Researcher: How does a binder grip a surface crowded with lysines and arginines, whose tips are charged but whose stems are greasy? That is the problem at this largely helical site on a bacterial OsmC family protein.

The target sequence: MESKVVWKGGMAFTGSVAGSGYLIPLDSDEEVGGRDLGFRPLQLFAIGLVGCTGMDVISILQKKRVEVTDFEVSAEIERAEQHPKIFTKILLTYKVTGKNIYRKDVERAVELSENKYCPAQAMLVKSAEISHQIIIEEKE

The starting minibinder, 82 residues long: GLTIKELNEELKDSAKDILDDPEAVQQVVDMMLNGAEDADDVDDVFMLLIMLADEDDVSPGVKKVLEEALDTVAEELKRRRQ

Co-folded model of the target and the binder:
């Protein structure tokens, strides 16, 4: 995997990964010279985390033929008070909506992602305390 | 049901020797399903198959058997839960 950012003036950058064809806008807020025209770099770490484990979980549930109609993964993040202001605590929330959802299926999918498959979580757990919660909503 | 740690140990003990032989993999899957007493046992089989299918040394033929087995086990799990 080869990635780069290209400076576009001010605090703005365009990020890319070789061969993908996708571009990601990066910027900062006005107090540090930006124009809020893109993601803060650290926000991409957070999105990468919830996306990584979210893909693990939905893949497992789909293979189990669990009838999921809506799914989201979110993160509530605490950062250090002093520089570098790393992530120190992360609460992941897996919200699964569907029909006939067995909680154990979601719990085991999350456990498999957490303990075996999610490289984003495996990297971040070295410097942050990560916990999770599961919300299941039944759909008629 | 088994934890992921316990399932990883089961994977190391039972499955690595057969990763090149699709017929042997099918026989092991059949044995595990025949030994399953309840839905939790069937779910353990499903979770083992997921982890086995992701092993680096799995041949394309074995991977196909494992993916077909996942469908069968998922259907059996639903049947046992009603």
């Amino acid at each position: 995997m080869e990635s780069k950012v290209v400076w576009k003036g001010g605090m703005a950058f365009t990020g890319s990964v070789a061969g993908s064809g996708y571009l990601i806008p990066l910027d900062s807020d006005e107090e540090v010279g930006g124009r809020d025209l893109g993601f803060r770099p650290l926000q991409l770490f957070a999105i990468g985390l919830v996306g990584c484990t979210g893909m693990d979980v939905i893949s497992i549930l789909q293979k189990k033929r669990v009838e999921v109609t809506d799914f989201e993964v979110s993160a509530e993040i605490e950062r250090a008070e002093q520089h570098p202001k790393i992530f120190t605590k992360i609460l992941l929330t897996y919200k699964v909506t569907g029909k006939n959802i067995y909680r154990k299926d979601v719990e085991r999918a999350v456990e498999l992602s957490e303990n075996k498959y999610c490289p984003a979580q495996a990297m971040l757990v070295k410097s942050a305390e990560i916990s999770h919660q599961i919300i299941i909503e039944e759909k008629e | 049901g088994l934890t992921i740690k316990e399932l990883n140990e089961e994977l190391k003990d039972s499955a690595k020797d057969i990763l090149d032989d699709p017929e042997a993999v099918q026989q092991v899957v059949d044995m595990m399903l025949n030994g399953a007493e309840d839905a939790d046992d069937v779910d353990d089989v499903f979770m083992l198959l997921i982890m086995l299918a992701d092993e680096d040394d799995v041949s394309p033929g074995v991977k196909k058997v494992l993916e077909e087995a996942l469908d069968t086990v998922a259907e059996e799990l639903k049947r046992r839960r009603q």

Modeller: Every structure and outcome here is a computational prediction, with no experimental measurement behind it. On binder helix 3, D40, D43 and D44 pair with basic target residues, while M47, I50 and M51 lie against a patch that includes target L112 and Y117. Helices 1 and 4 add further contacts.

Researcher: The first trial makes the binder mutations A74E and R81K. A74 rests against target K64 and R65, while R81 contacts target Y102 and D105. What would you expect them to do to binding?

Modeller: Probably weaken it greatly, by prediction, so the start remains the running best. E74 forms a salt bridge with target R65, but binder E75 loses its own, and K81 lacks the backbone hydrogen bond to target Y102. The new charge pair may merely displace an old one, though either mutation could be responsible.

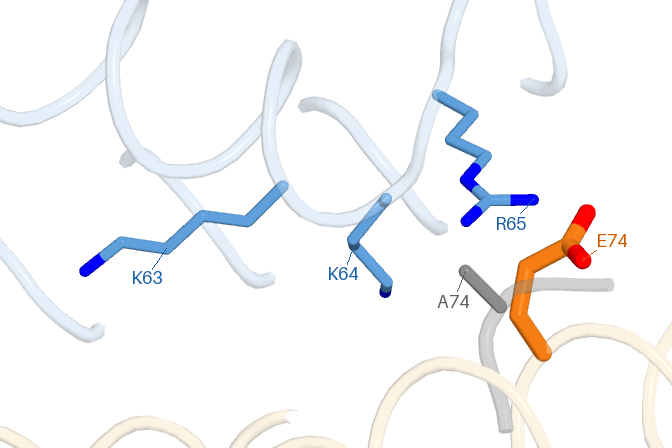
A74E beside target K63, K64 and R65, with the old side chain gray, the new one orange and target residues blue. The close-ups each come from a single predicted structure, whose polar contacts are dashed; the text goes by what most predictions agree on, which may be fewer bonds.

Researcher: Binder D40 and E75 form salt bridges with target K104 and R65, respectively. Would D40E with E75V mature affinity?

Modeller: No, predicted affinity stays about flat, and neither is kept. E40 still pairs with target K104, and V75 touches target R65 without a charge, suggesting that the latter bridge is dispensable.

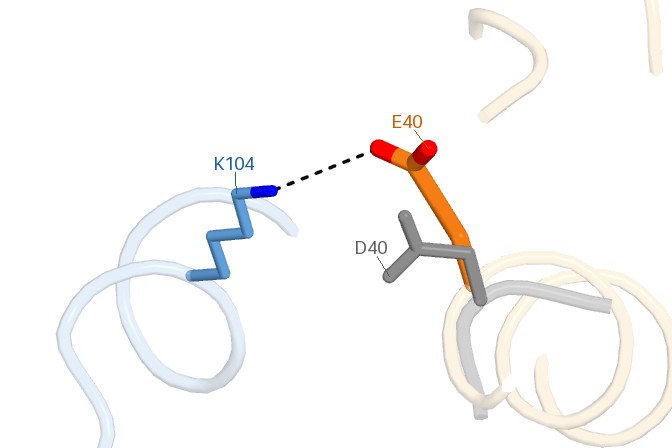
D40E beside target K104.

Researcher: Next come I4L, S14A, E67D and K78E. I4 touches target E111 and L112, K78 hydrogen-bonds to the backbone of target R65, and the others lack steady contacts. Would you anticipate weaker binding?

Modeller: No, comparable binding is anticipated, and the start stands. L4 trades target L112 for N115, and E78 leaves the interface. Binder L77 now meets target K64, which may compensate.

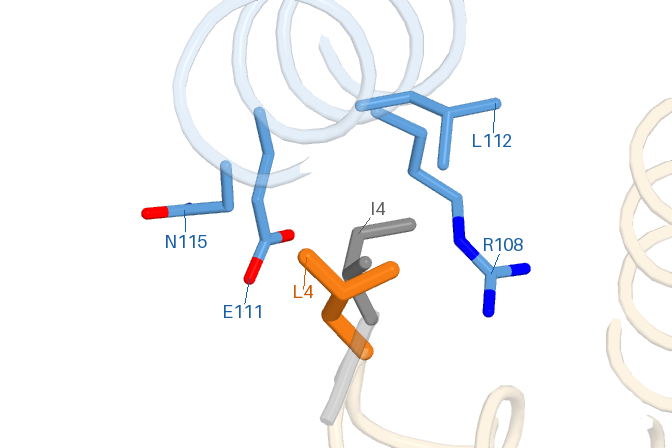
I4L among target R108, E111, L112 and N115.

Researcher: Binder F46 lies against target K63 and K64, and D71 only grazes target R65. Is F46Q with D71T an improvement or a regression?

Modeller: A large predicted improvement, and both enter the running best. Q46 hydrogen-bonds to target K64 while still lying against it, T71 hydrogen-bonds to target R65, and binder I50 gains contact with target I60 and K64. Neutral polar groups plausibly suit these basic residues, but the mutations share the credit.

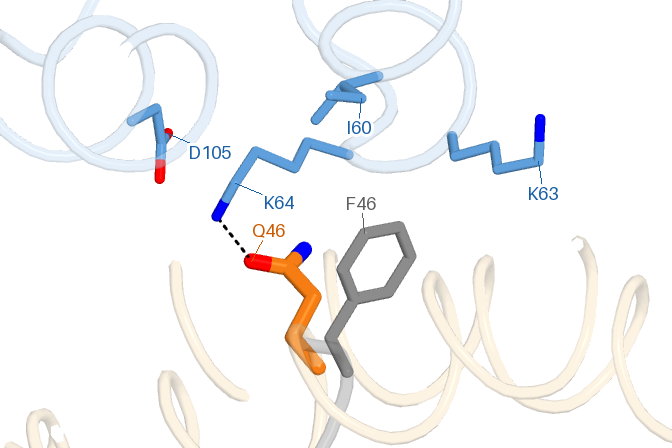
F46Q near target I60, K63, K64 and D105.

Researcher: Predict the consequence of N8Q, D43W, Q46F and D54G. N8 hydrogen-bonds to target K116, D43 forms salt bridges with target K64 and R108, Q46 bonds to that same K64, and D54 touches target Y117.

Modeller: Much weaker engagement is predicted, so all are dropped. No reliable bound structure emerges. Removing the aspartate's charge pairs and reversing Q46 are both plausible causes.

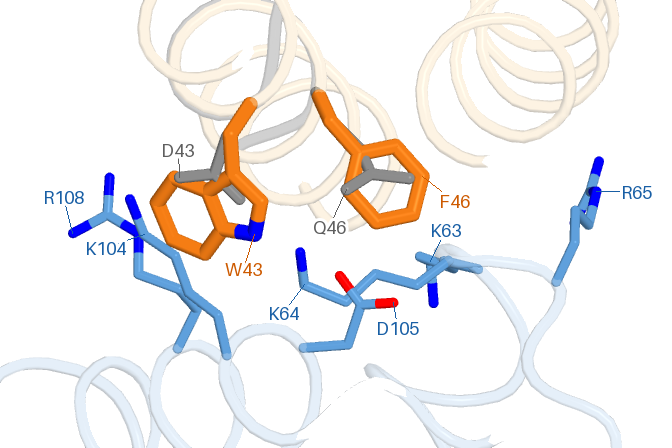
D43W and Q46F, overlaid on the earlier design's pose, near target K64, D105 and R108.

Researcher: Binder A53 brushes target K63, and E67 now holds target R65 by a salt bridge and a backbone hydrogen bond. What should A53H with E67D do to binding?

Modeller: Probably nothing, as modelled, and neither is adopted. H53 leans on target K63, which also pairs with binder D54, while D67 keeps only the backbone bond. The gains and the loss may cancel.

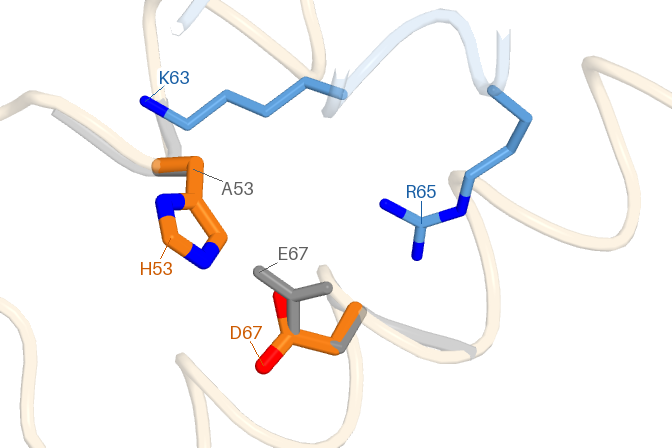
E67D and A53H beside target K63 and R65.

Researcher: Binder G1 and A24 have no steady target partners. Would G1S with A24K count as affinity-maturing?

Modeller: No, computed affinity is about level, so the running best stays. K24 makes no steady contact, and S1 hydrogen-bonds to target K104. A bond from a presumably mobile chain end may be worth little.

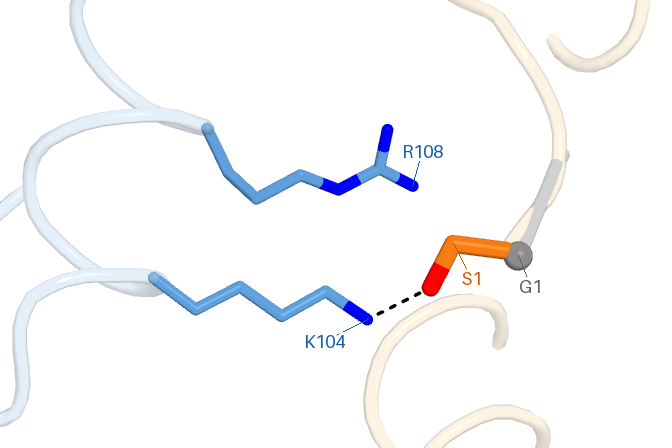
G1S near target K104 and R108.

Researcher: Consider L2V, A53P, D54E and E67D. L2 has a backbone hydrogen bond with target R108, and the others meet target K63, Y117 and R65, respectively. Would this variant bind less well?

Modeller: Yes, weaker binding is anticipated, and it is set aside. V2, P53 and E54 all lack steady contacts, whereas D67 retains both links to target R65. Proline may distort helix 3, although its effect is not isolated.

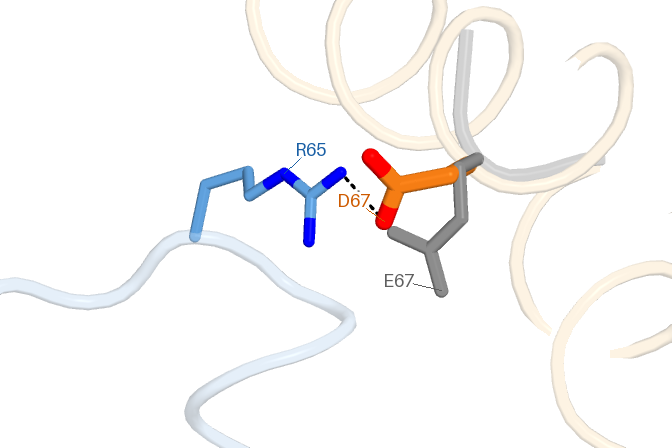
E67D beside target R65.

Researcher: Binder L2, D40 and Q46 engage target R108, K104 and K64, respectively, and R81 meets target Y102 and D105. Is combining L2V, D40E, Q46R and R81K an improvement or a regression?

Modeller: A large predicted regression, with no dependable placement, so nothing carries forward. R46 would put positive charge beside target K64, which may repel it. However, L2V and R81K also appeared in earlier losing variants.

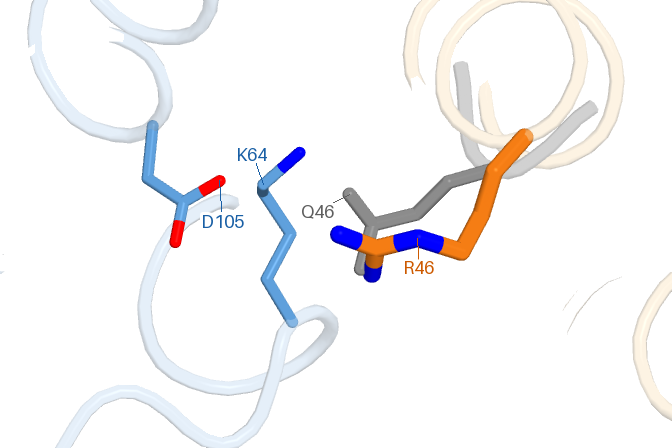
Q46R near target K64 and D105.

Researcher: Predict the consequence of L2M with D43N. L2 makes its backbone bond with target R108, and D43 pairs with target K64 and R108.

Modeller: Far weaker engagement is expected, and the pair is rejected. The bound arrangement becomes uncertain. Asparagine has roughly aspartate's shape without its charge, so lost salt bridges are the likely cause, though this trial alone cannot clear L2M.

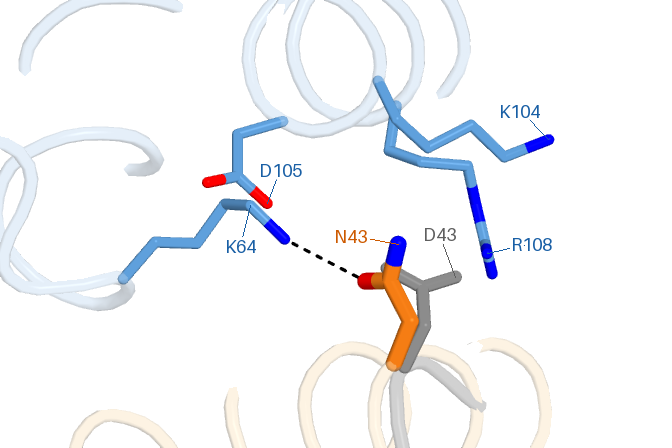
D43N among target K64, K104, D105 and R108.

Researcher: What would you expect from D43W with D54F, replacing the binder acids that contact target K64 and R108, and target Y117, respectively?

Modeller: Much weaker predicted binding, without a trustworthy structure, so neither stays. Aromatic rings can lie against basic side chains, but here they apparently cannot substitute for the acids.

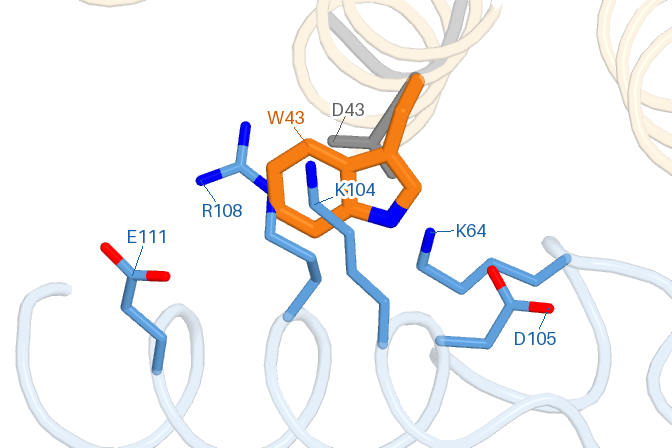
D43W, overlaid on the earlier design's pose, near target K64, D105 and R108.

Researcher: Binder L2, D43 and D44 all engage target R108, with D43 also reaching target K64, and binder L70 rests on target K63. Would L2Q, D43N, D44L and L70R mature affinity?

Modeller: No, they sharply erode predicted affinity and are discarded. The binder cannot be placed with confidence. Target R108 would lose both acidic partners, and R70 might repel target K63.

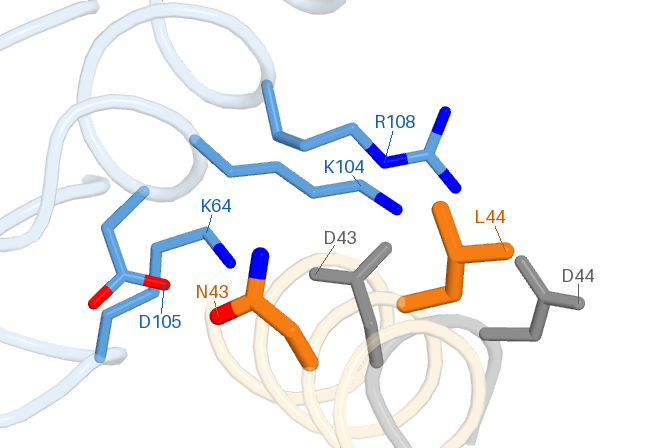
D43N and D44L, overlaid on the earlier design's pose, near target K64, K104, D105 and R108.

Researcher: Now take G1S, N8D, E9K and M31G. Only N8 has a steady contact, its hydrogen bond to target K116. Would you anticipate weaker binding?

Modeller: No, better binding is anticipated, and all four join the running best. D8 forms a salt bridge with target K116, S1 hydrogen-bonds to target K104, and K9 and G31 stay off the interface. Since G1S brought no evident gain earlier, the new charge pair is the likeliest explanation, though unproven.

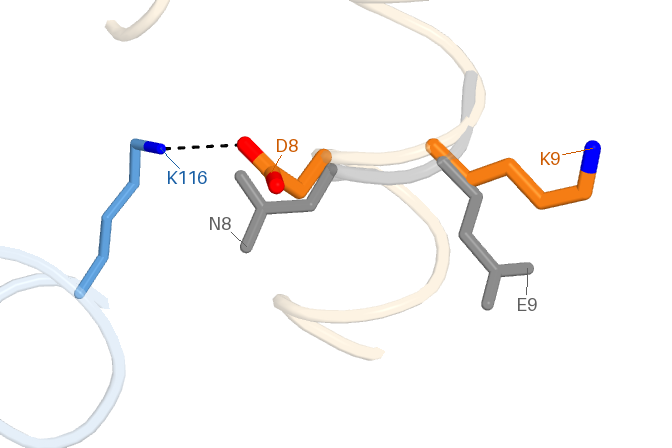
N8D and E9K with target K116.

Researcher: Binder I4 nestles against target E111, L112 and N115, and E67 pairs with target R65. Is I4A with E67R an improvement or a regression?

Modeller: A predicted regression, so neither is retained. A4 contacts only target E111, and R67 keeps the backbone bond to target R65 but loses the salt bridge. Reduced packing and like-charge repulsion could both contribute.

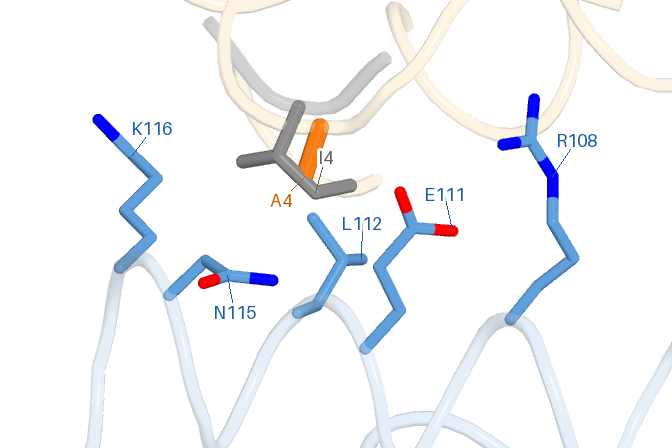
I4A near target E111, L112 and N115.

Researcher: Predict the consequence of I4Y, D43W, Q46S and M51Y. I4 and M51 both touch target L112, D43 and Q46 share target K64, and D43 also holds target R108.

Modeller: Much weaker engagement is predicted, with no convincing bound structure, and the running best stands. The large rings may crowd the interface, and the charge at binder position 43 is gone again.

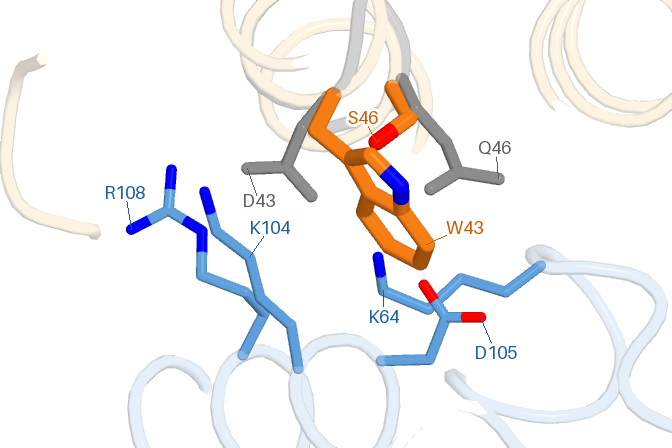
D43W and Q46S, overlaid on the earlier design's pose, near target K64, K104, D105 and R108.

Researcher: Binder L2 and E67 have backbone bonds with target R108 and R65, respectively, and E67 adds its salt bridge. What should L2M with E67D do to binding?

Modeller: Probably nothing, by prediction, and they are not kept. All those contacts survive, which likely explains the tie. Tolerance of methionine here also points to D43N as the cause of the earlier loss alongside L2M.

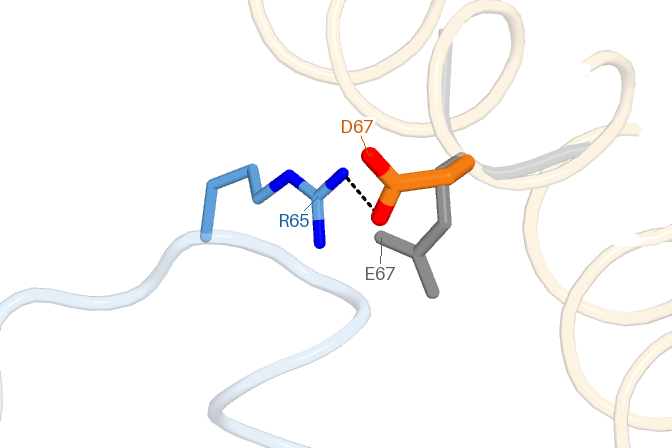
E67D with target R65.

Researcher: Binder D54 sits against target Y117, and A74 against target R65. Would D54R with A74Q mature affinity?

Modeller: No, modelled affinity erodes, and both are dropped. R54 adds a salt bridge to target D56, and Q74 hydrogen-bonds to target R65 and the backbone of target K63. Yet binder Q46 loses its hydrogen bond to target K64, and binder I4 and I50 lose target N115 and I60. The new contacts may come at the expense of a better fit.

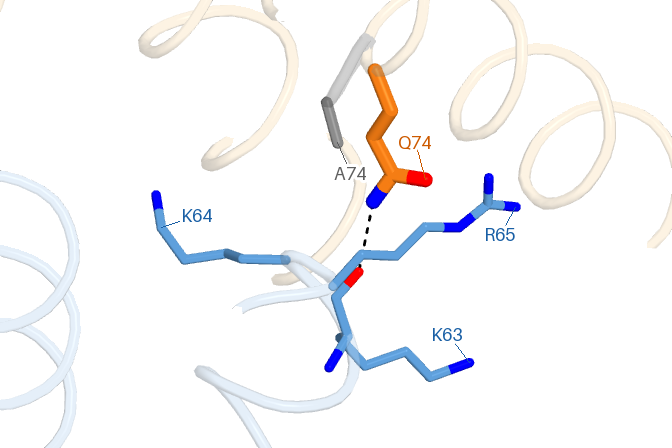
A74Q beside target K63, K64 and R65.

Researcher: Which design is best overall?

Modeller: The one carrying G1S, N8D, E9K, M31G, F46Q and D71T. It is predicted to bind far better than the start, with a confidently modelled interface.

Its sequence: SLTIKELDKELKDSAKDILDDPEAVQQVVDGMLNGAEDADDVDDVQMLLIMLADEDDVSPGVKKVLEEALTTVAEELKRRRQ

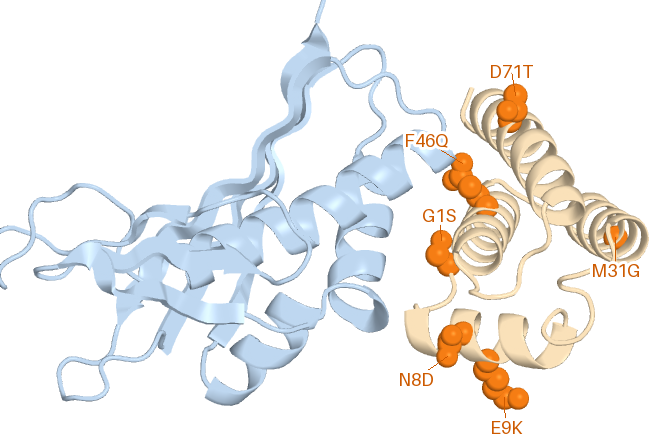
The final complex, with the target pale blue, the binder pale orange and side chains that differ from the start as orange spheres.

Researcher: What does this target want from a binder?

Modeller: The predictions favor acids facing its basic residues. The strongest case is binder D43, between target K64 and R108: every variant replacing it fares far worse, although none changes it alone. Binder D44, D8 and D40 pair with target R108, K116 and K104, respectively, and either acid appears acceptable at binder positions 40 and 67.

They also favor neutral hydrogen-bonding groups, Q46 and T71, facing target K64 and R65. Hydrophobic binder residues I4, M47, I50 and M51 cover target L112, I60 and nearby lysine and arginine stems. A small A74 sits against target R65, and R81 meets target Y102 and D105.

With the caution that mutations came in groups, the predictions discourage proline in helix 3, arginine facing basic target residues, shrinking binder I4, enlarging binder A74 and swapping binder R81 for lysine. An added contact seems worth having only if the existing fit survives it.